Engineer: An exposed strand offers backbone hydrogen bonds, but a binder pairing with it must also suit the charged and nonpolar groups on either side. Our site is on an M24 family metallopeptidase from a Euryarchaeota archaeon.

The target: MYHMYCSDVTRTVVVGAASEEQSRMHDTVARAQAAALAKMKPGSKGKSVDAAARDLIDRTKYKGRFIHGLGHSIGLAVHDGGALNPSSDLVLRPNMVFTDEPGVYVPGFGGVRIEDDVLITKKGPRYMSTAPRGLLEL

The starting 65-residue minibinder: QGLLINVKRDKNGKLKLYLFYDGKEFEIIDGKLYELIDGKLKEKPFSKDLKKIVEKVKKAFRQLQ

Predicted complex (target, then binder):
């Protein structure tokens, strides 16, 4: 089923005041998402997109805490389904849509995930989601 | 320090929450609270405090659209 307007959006909020460590964790995931986005262009492989986020996270104190793939295809533009993960040889092409959803999870402390849908265009990636991406304090 | 909550809106517009709370890992799906134990979800009753937190999050996400 092809869903041009279906979106998977994840935001992380904090109820109460964010600690310095919570803010640092969120900033790390936000930077990882931006790093993956920069690689989401025609010709890139799924594993290269995942590596952009994963390598950034793994150079921080959160090494090993990104425990899932970077994203997956949305709709049927990718015939066999598609994943952006460490082993993906999928080559990105214009009009494909993928989630960009890095996350860091520290048991007993908390987790952060930020997820947006990204359209691959001839000129590069374009976010389809518009929700604010900062750490919202409630 | 505050409480981190991951809030996902799926393709059907439903919210799914994920959080560590009181030393335990939880998901909230379709208004029901589940504790994640050994990779499996077990339904649990809401505490009064967690119920208030969840309603605050839901209200905030309606306003963000």
């Amino acid at each position: 089923m092809y869903h041009m307007y279906c979106s998977d959006v994840t935001r992380t909020v904090v109820v109460g005041a964010a600690s310095e460590e919570q803010s640092r964790m969120h900033d790390t995931v936000a930077r990882a998402q931006a790093a993956a986005l920069a690689k989401m262009k025609p010709g890139s492989k799924g594993k290269s997109v995942d590596a952009a986020a994963r390598d950034l996270i793994d150079r921080t104190k959160y090494k090993g805490r990104f425990i899932h793939g970077l994203g997956h295809s949305i709709g049927l533009a990718v015939h066999d389904g598609g994943a952006l993960n460490p082993s993906s040889d999928l080559v990105l092409r214009p009009n494909m849509v993928f989630t960009d959803e890095p996350g860091v999870y520290v048991p007993g402390f908390g987790g952060v995930r930020i997820e947006d849908d990204v359209l691959i265009t001839k000129k590069g990636p374009r976010y389809m989601s518009t929700a604010p991406r900062g750490l919202l304090e409630l | 320090q505050g409480l981190l909550i991951n809030v996902k809106r799926d393709k059907n517009g439903k919210l799914k929450l994920y959080l560590f709370y009181d030393g335990k890992e939880f998901e909230i799906i379709d208004g029901k609270l589940y504790e994640l134990i050994d990779g499996k979800l077990k339904e649990k009753p809401f505490s009064k405090d967690l119920k208030k937190i969840v309603e605050k999050v839901k209200k905030a996400f309606r306003q963000l659209q």

Analyst: All structures and outcomes here are computed, with nothing measured. The binder's first strand pairs along target residues V9 to V15, while its helix rests against target L138.

Engineer: Do K11R and K58T make the binder stick better?

Analyst: Yes, predicted binding improves, making this the parent, the design we build on. Binder K11 only grazed the target, whereas arginine meets target C6 and gives target D8 a salt bridge and a backbone hydrogen bond. That may explain the gain, since position 58 makes no lasting contact, but neither substitution is isolated.

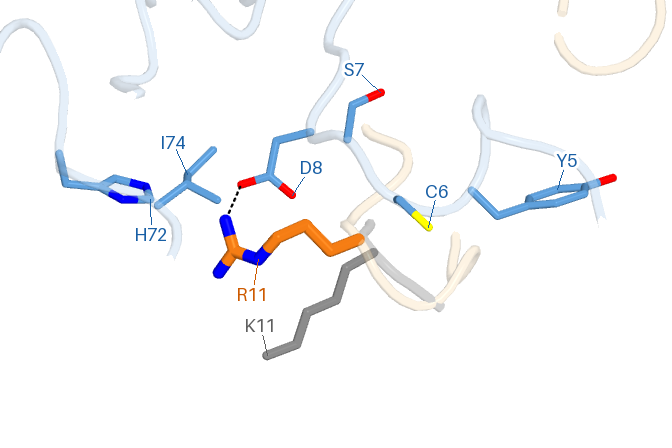
K11R near target C6 and D8, with the old side chain gray, the new one orange and target residues blue. Each close-up shows one of several predicted models, with close polar atoms joined by dashes; the text goes by what most predictions agree on, which may be fewer bonds.

Engineer: Where does V7Q with Y18V stand against the parent?

Analyst: Far behind in predicted binding. Glutamine keeps the backbone pairing but sets a polar amide against nonpolar target V13, and shortening binder Y18 removes its contact with target Y105. Either could be costly.

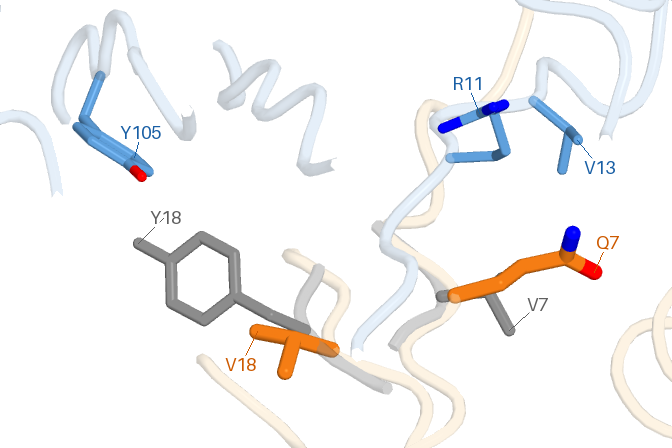
V7Q and Y18V with target R11, V13 and Y105.

Engineer: Predict the consequence of L3F with R11E.

Analyst: Probably much weaker engagement. Binder position 11 loses both bonds to target D8, and glutamate plausibly repels that aspartate. Position 3 keeps its backbone bond to target V15, though phenylalanine may share the blame.

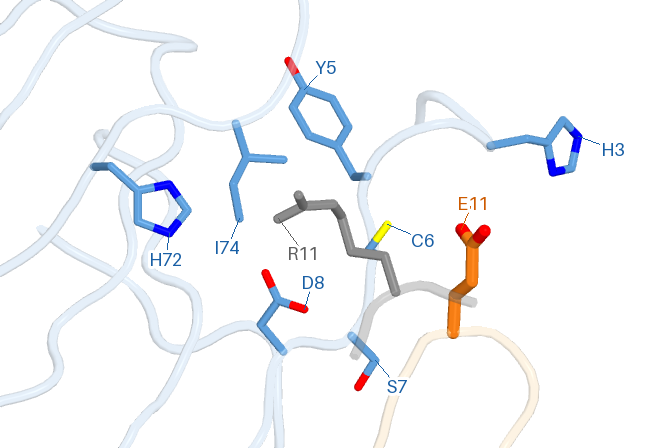
R11E near target C6 and D8.

Engineer: Do R9H and R11L improve binding?

Analyst: No, predicted binding stays roughly where it was. Histidine keeps the strand pairing but drops a hydrogen bond to target M4. Leucine loses the salt bridge yet nestles against target S7, D8 and I74, which may compensate.

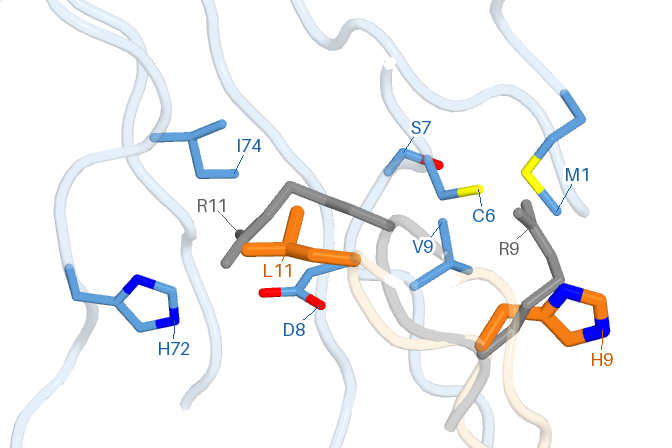
R9H and R11L with target D8, V9 and I74.

Engineer: How does the trial of I5Q with N6R compare?

Analyst: It is predicted to fall far behind. Binder N6 hydrogen-bonded to target T12 and G111; arginine gives up both bonds and brings positive charge close to target R113. Repulsion is a likely cost, though the newly polar position 5 may also hurt despite keeping its backbone bond.

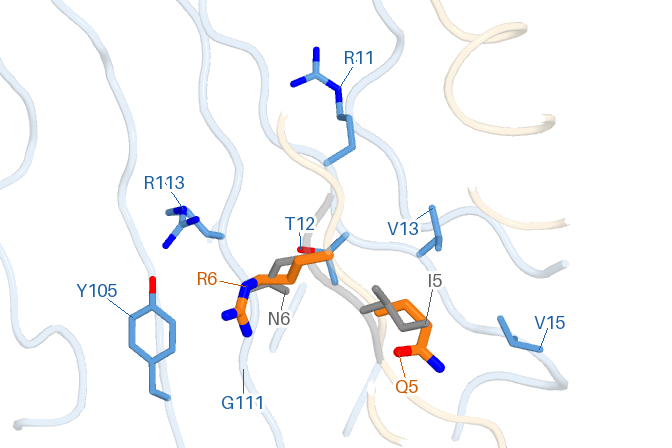
I5Q and N6R with target T12, V13 and R113.

Engineer: What should we expect from V7Y with L64V?

Analyst: Probably weaker engagement. Binder L64 rested on target L136, while the shorter valine only brushes target P132. Tyrosine preserves the backbone pairing at position 7, so any penalty for its bulk is not evident in the contacts.

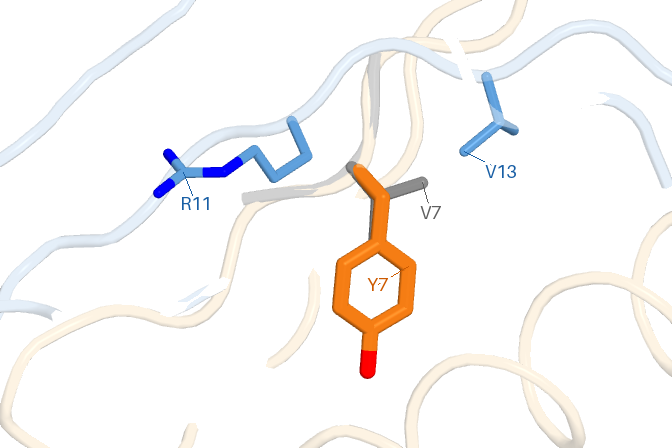
V7Y beside target R11 and V13.

Engineer: Does the binder hold better with I5V and L64M?

Analyst: Yes, modelled binding improves, and both carry forward. Methionine keeps leucine's contact with target L136 and also reaches target R11 and P132, suggesting that a long, flexible side chain suits this patch. Valine retains the backbone bond to target V13, and its share of the gain is unknown.

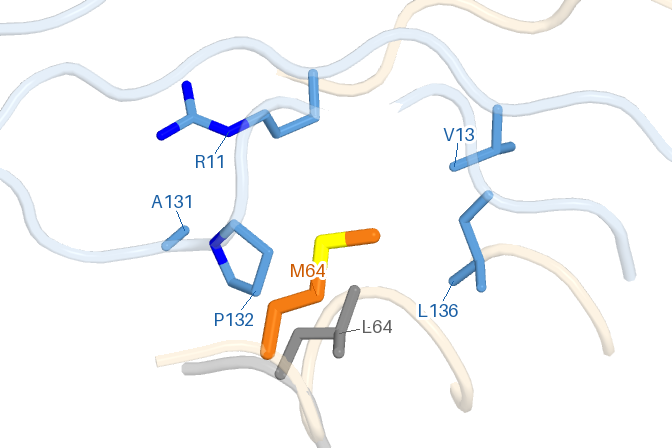
L64M among target R11, P132 and L136.

Engineer: Where do N6I and F20W leave us?

Analyst: Ahead in predicted binding, with a new parent. Isoleucine trades asparagine's hydrogen bonds for packing against target G111, V112 and R113. The ring at binder position 20 shifts from target G108 and F109 to G110 and G111, glycines whose exposed backbone can accommodate a broad, flat indole. Either change could drive the gain.

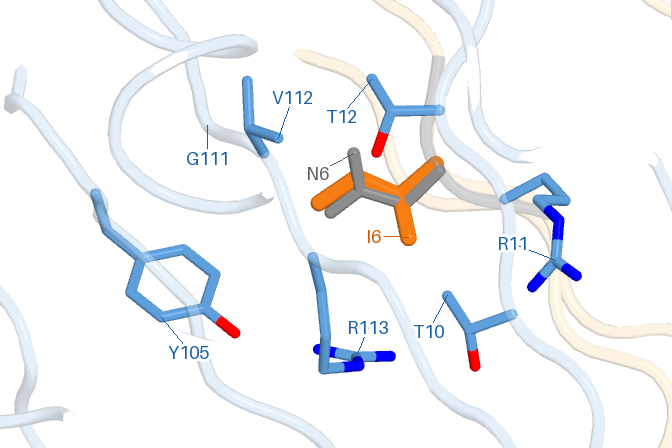
N6I beside target G111, V112 and R113.

Engineer: Predict the effect of L4K with R9Y.

Analyst: Probably much weaker engagement. Binder L4 lay against target Q22 and V112; lysine leaves V112 for target F109 and G110, perhaps paying to bring charge into nonpolar surroundings. Tyrosine keeps the pairing and adds contact with target M4, but binder R11 loses its packing against target D8.

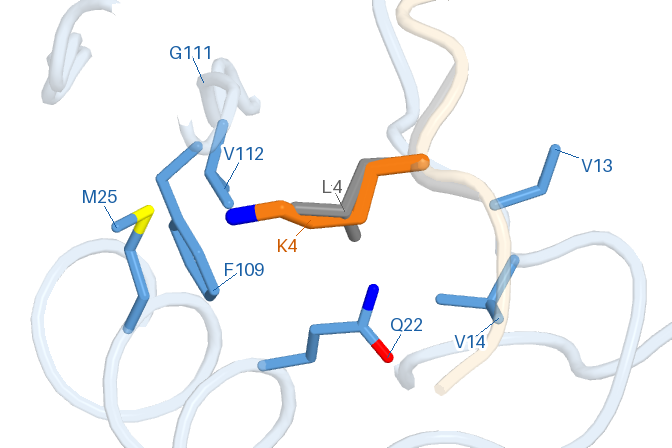
L4K among target Q22, F109 and V112.

Engineer: Do R11N and K56D strengthen binding?

Analyst: No, it is predicted to stay about the same. Of arginine's contacts, asparagine keeps only the backbone hydrogen bond to target D8, while position 56 all but lets go of target L138. The contacts do not explain why these losses cost so little.

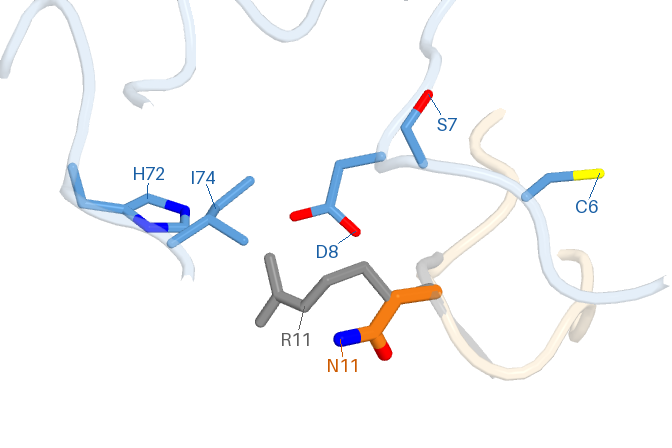
R11N near target D8 and I74.

Engineer: Where does L3A with R9N stand?

Analyst: Level with the parent, by prediction. Alanine keeps leucine's backbone bond to target V15, which suggests that a large side chain is unnecessary there. Position 9 loses its pairing with target V9, so this end of the strand may have some slack.

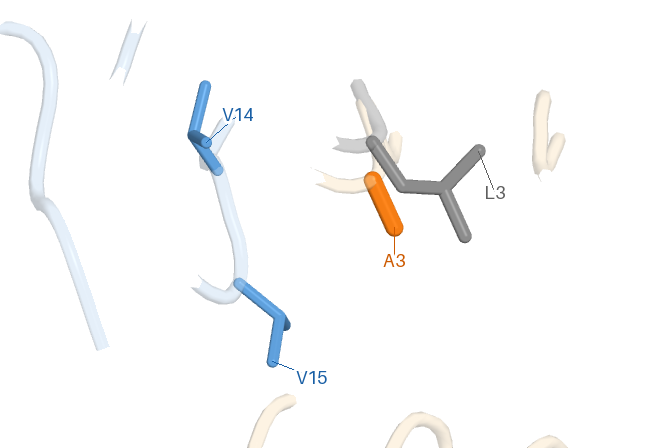
L3A beside target V14 and V15.

Engineer: What follows from Y18W with K44R?

Analyst: Probably no change in engagement. Binder Y18 only skimmed target R113, and tryptophan reaches target G110 and G111. However, binder W20 loses G111, so the rings may simply be trading surface. Position 44 stays out of the interface.

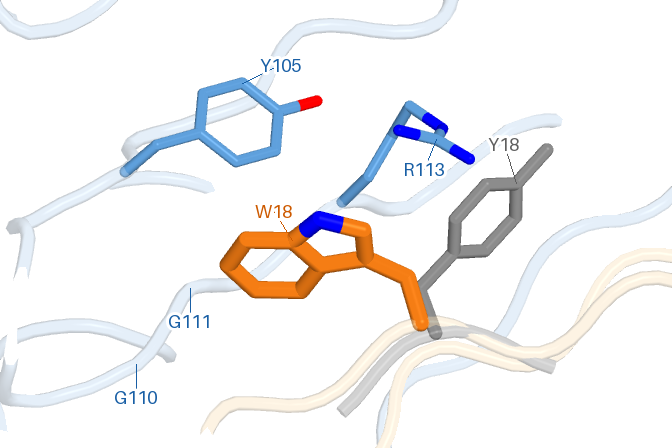
Y18W with target G110, G111 and R113.

Engineer: Do Q1P and I6V make it stick better?

Analyst: No, computed binding hardly moves. Proline loses glutamine's hydrogen bond to target S19. Valine gives up target G111 but still meets V112 and R113, apparently enough to stand in for isoleucine.

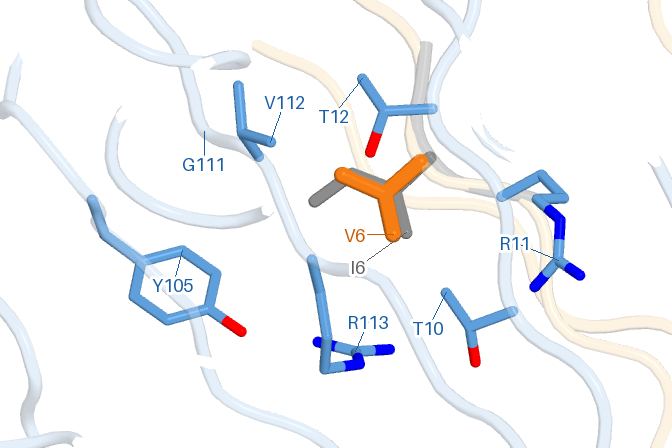
I6V near target G111, V112 and R113.

Engineer: And where does I6V stand when paired with K42I?

Analyst: Level with the parent in the prediction. Valine again keeps target V112 and R113, and binder position 42 has no stable contact before or after. Isoleucine's extra carbon therefore looks dispensable.

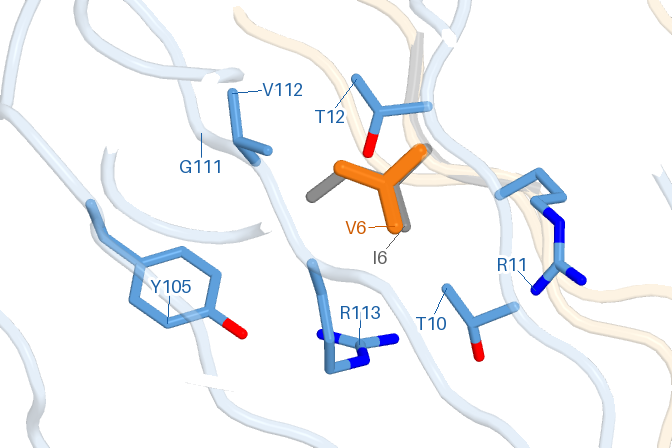
I6V with target T12, V112 and R113.

Engineer: Predict the consequence of I6V with K8N.

Analyst: Engagement probably stays the same. Binder K8 formed a salt bridge with target E115; asparagine instead hydrogen-bonds to target D8, T10, E115 and the V9 backbone. With valine behaving as before, this neutral network seems a fair exchange for the charge pair.

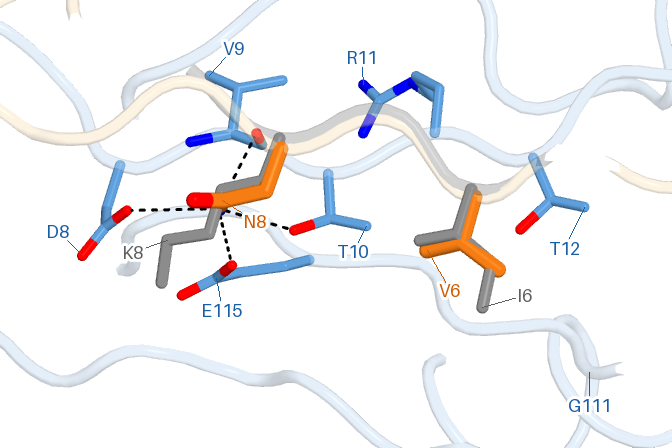
I6V and K8N with target D8, T10 and E115.

Engineer: Does I6T with R11V help?

Analyst: No, expected binding is roughly unchanged. Threonine packs less than isoleucine but hydrogen-bonds to target T12, possibly offsetting the loss. Valine forfeits arginine's salt bridge while retaining contact with target C6 and the backbone bond to target D8.

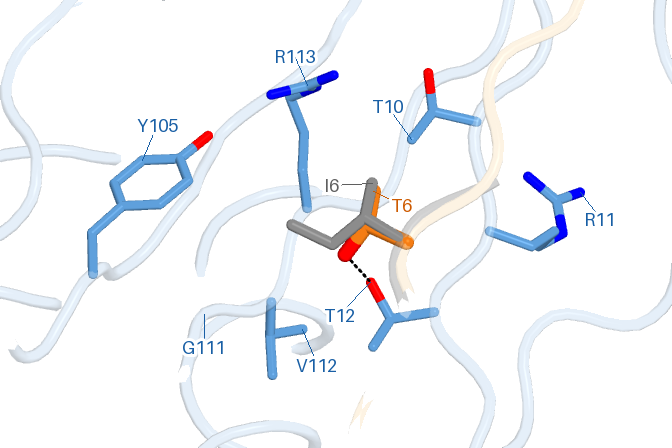
I6T beside target T12 and R113.

Engineer: How does L15I with K51R compare with the parent?

Analyst: They are level in predicted binding. Neither binder position holds a lasting contact with the target before or after, which fits a neutral result for two conservative substitutions.

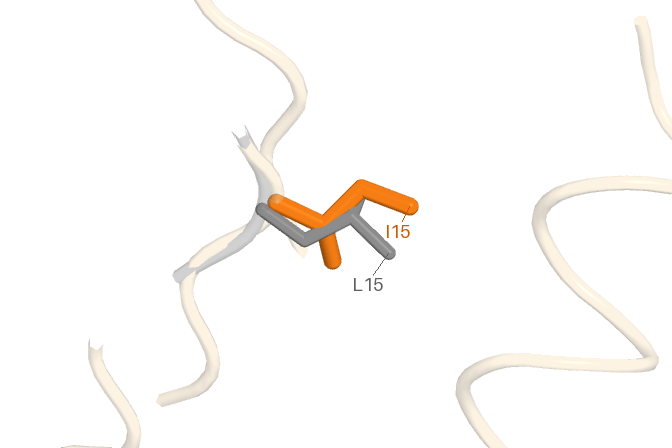
L15I, with no target residue close enough to draw.

Engineer: Which design is best overall?

Analyst: The parent established by N6I and F20W, which also carries I5V, K11R, K58T and L64M. It is predicted to bind far better than the start, with a confidently modelled interface.

Its sequence: QGLLVIVKRDRNGKLKLYLWYDGKEFEIIDGKLYELIDGKLKEKPFSKDLKKIVEKVTKAFRQMQ

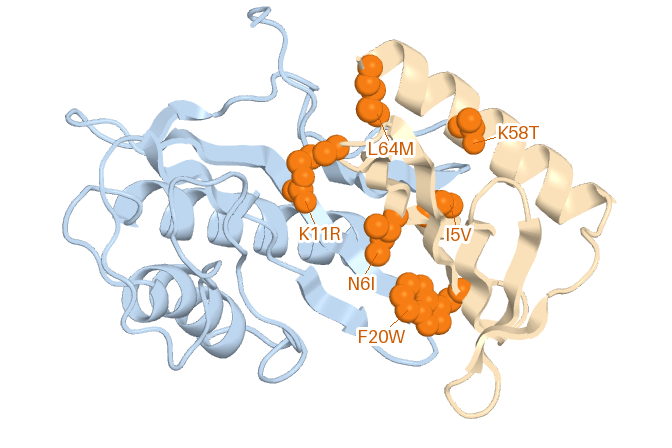
The final complex, with the target pale blue, the binder pale orange and side chains that differ from the start as orange spheres.

Engineer: So what does this target want from a binder?

Analyst: The predictions favor a strand paired through binder positions 3, 5, 7 and, less critically, 9, with nonpolar packing around it. They favor leucine at 4, valine at 5 and 7, and a beta-branched residue at 6, where isoleucine, valine and threonine all serve. Lysine or asparagine at 8 supplies polar contacts to target E115. Arginine at 11 suits target D8, although several neutral residues are tolerated. Beyond the strand, the favored design lays tryptophan 20 over target G110 and G111, and methionine 64 against target R11 and L136.

Because substitutions come in pairs, the warnings are inferences. The predictions argue against negative charge facing target D8, positive charge beside target R113 or at binder position 4, glutamine at 5 or 7, tyrosine at 7, and a shortened side chain at 64.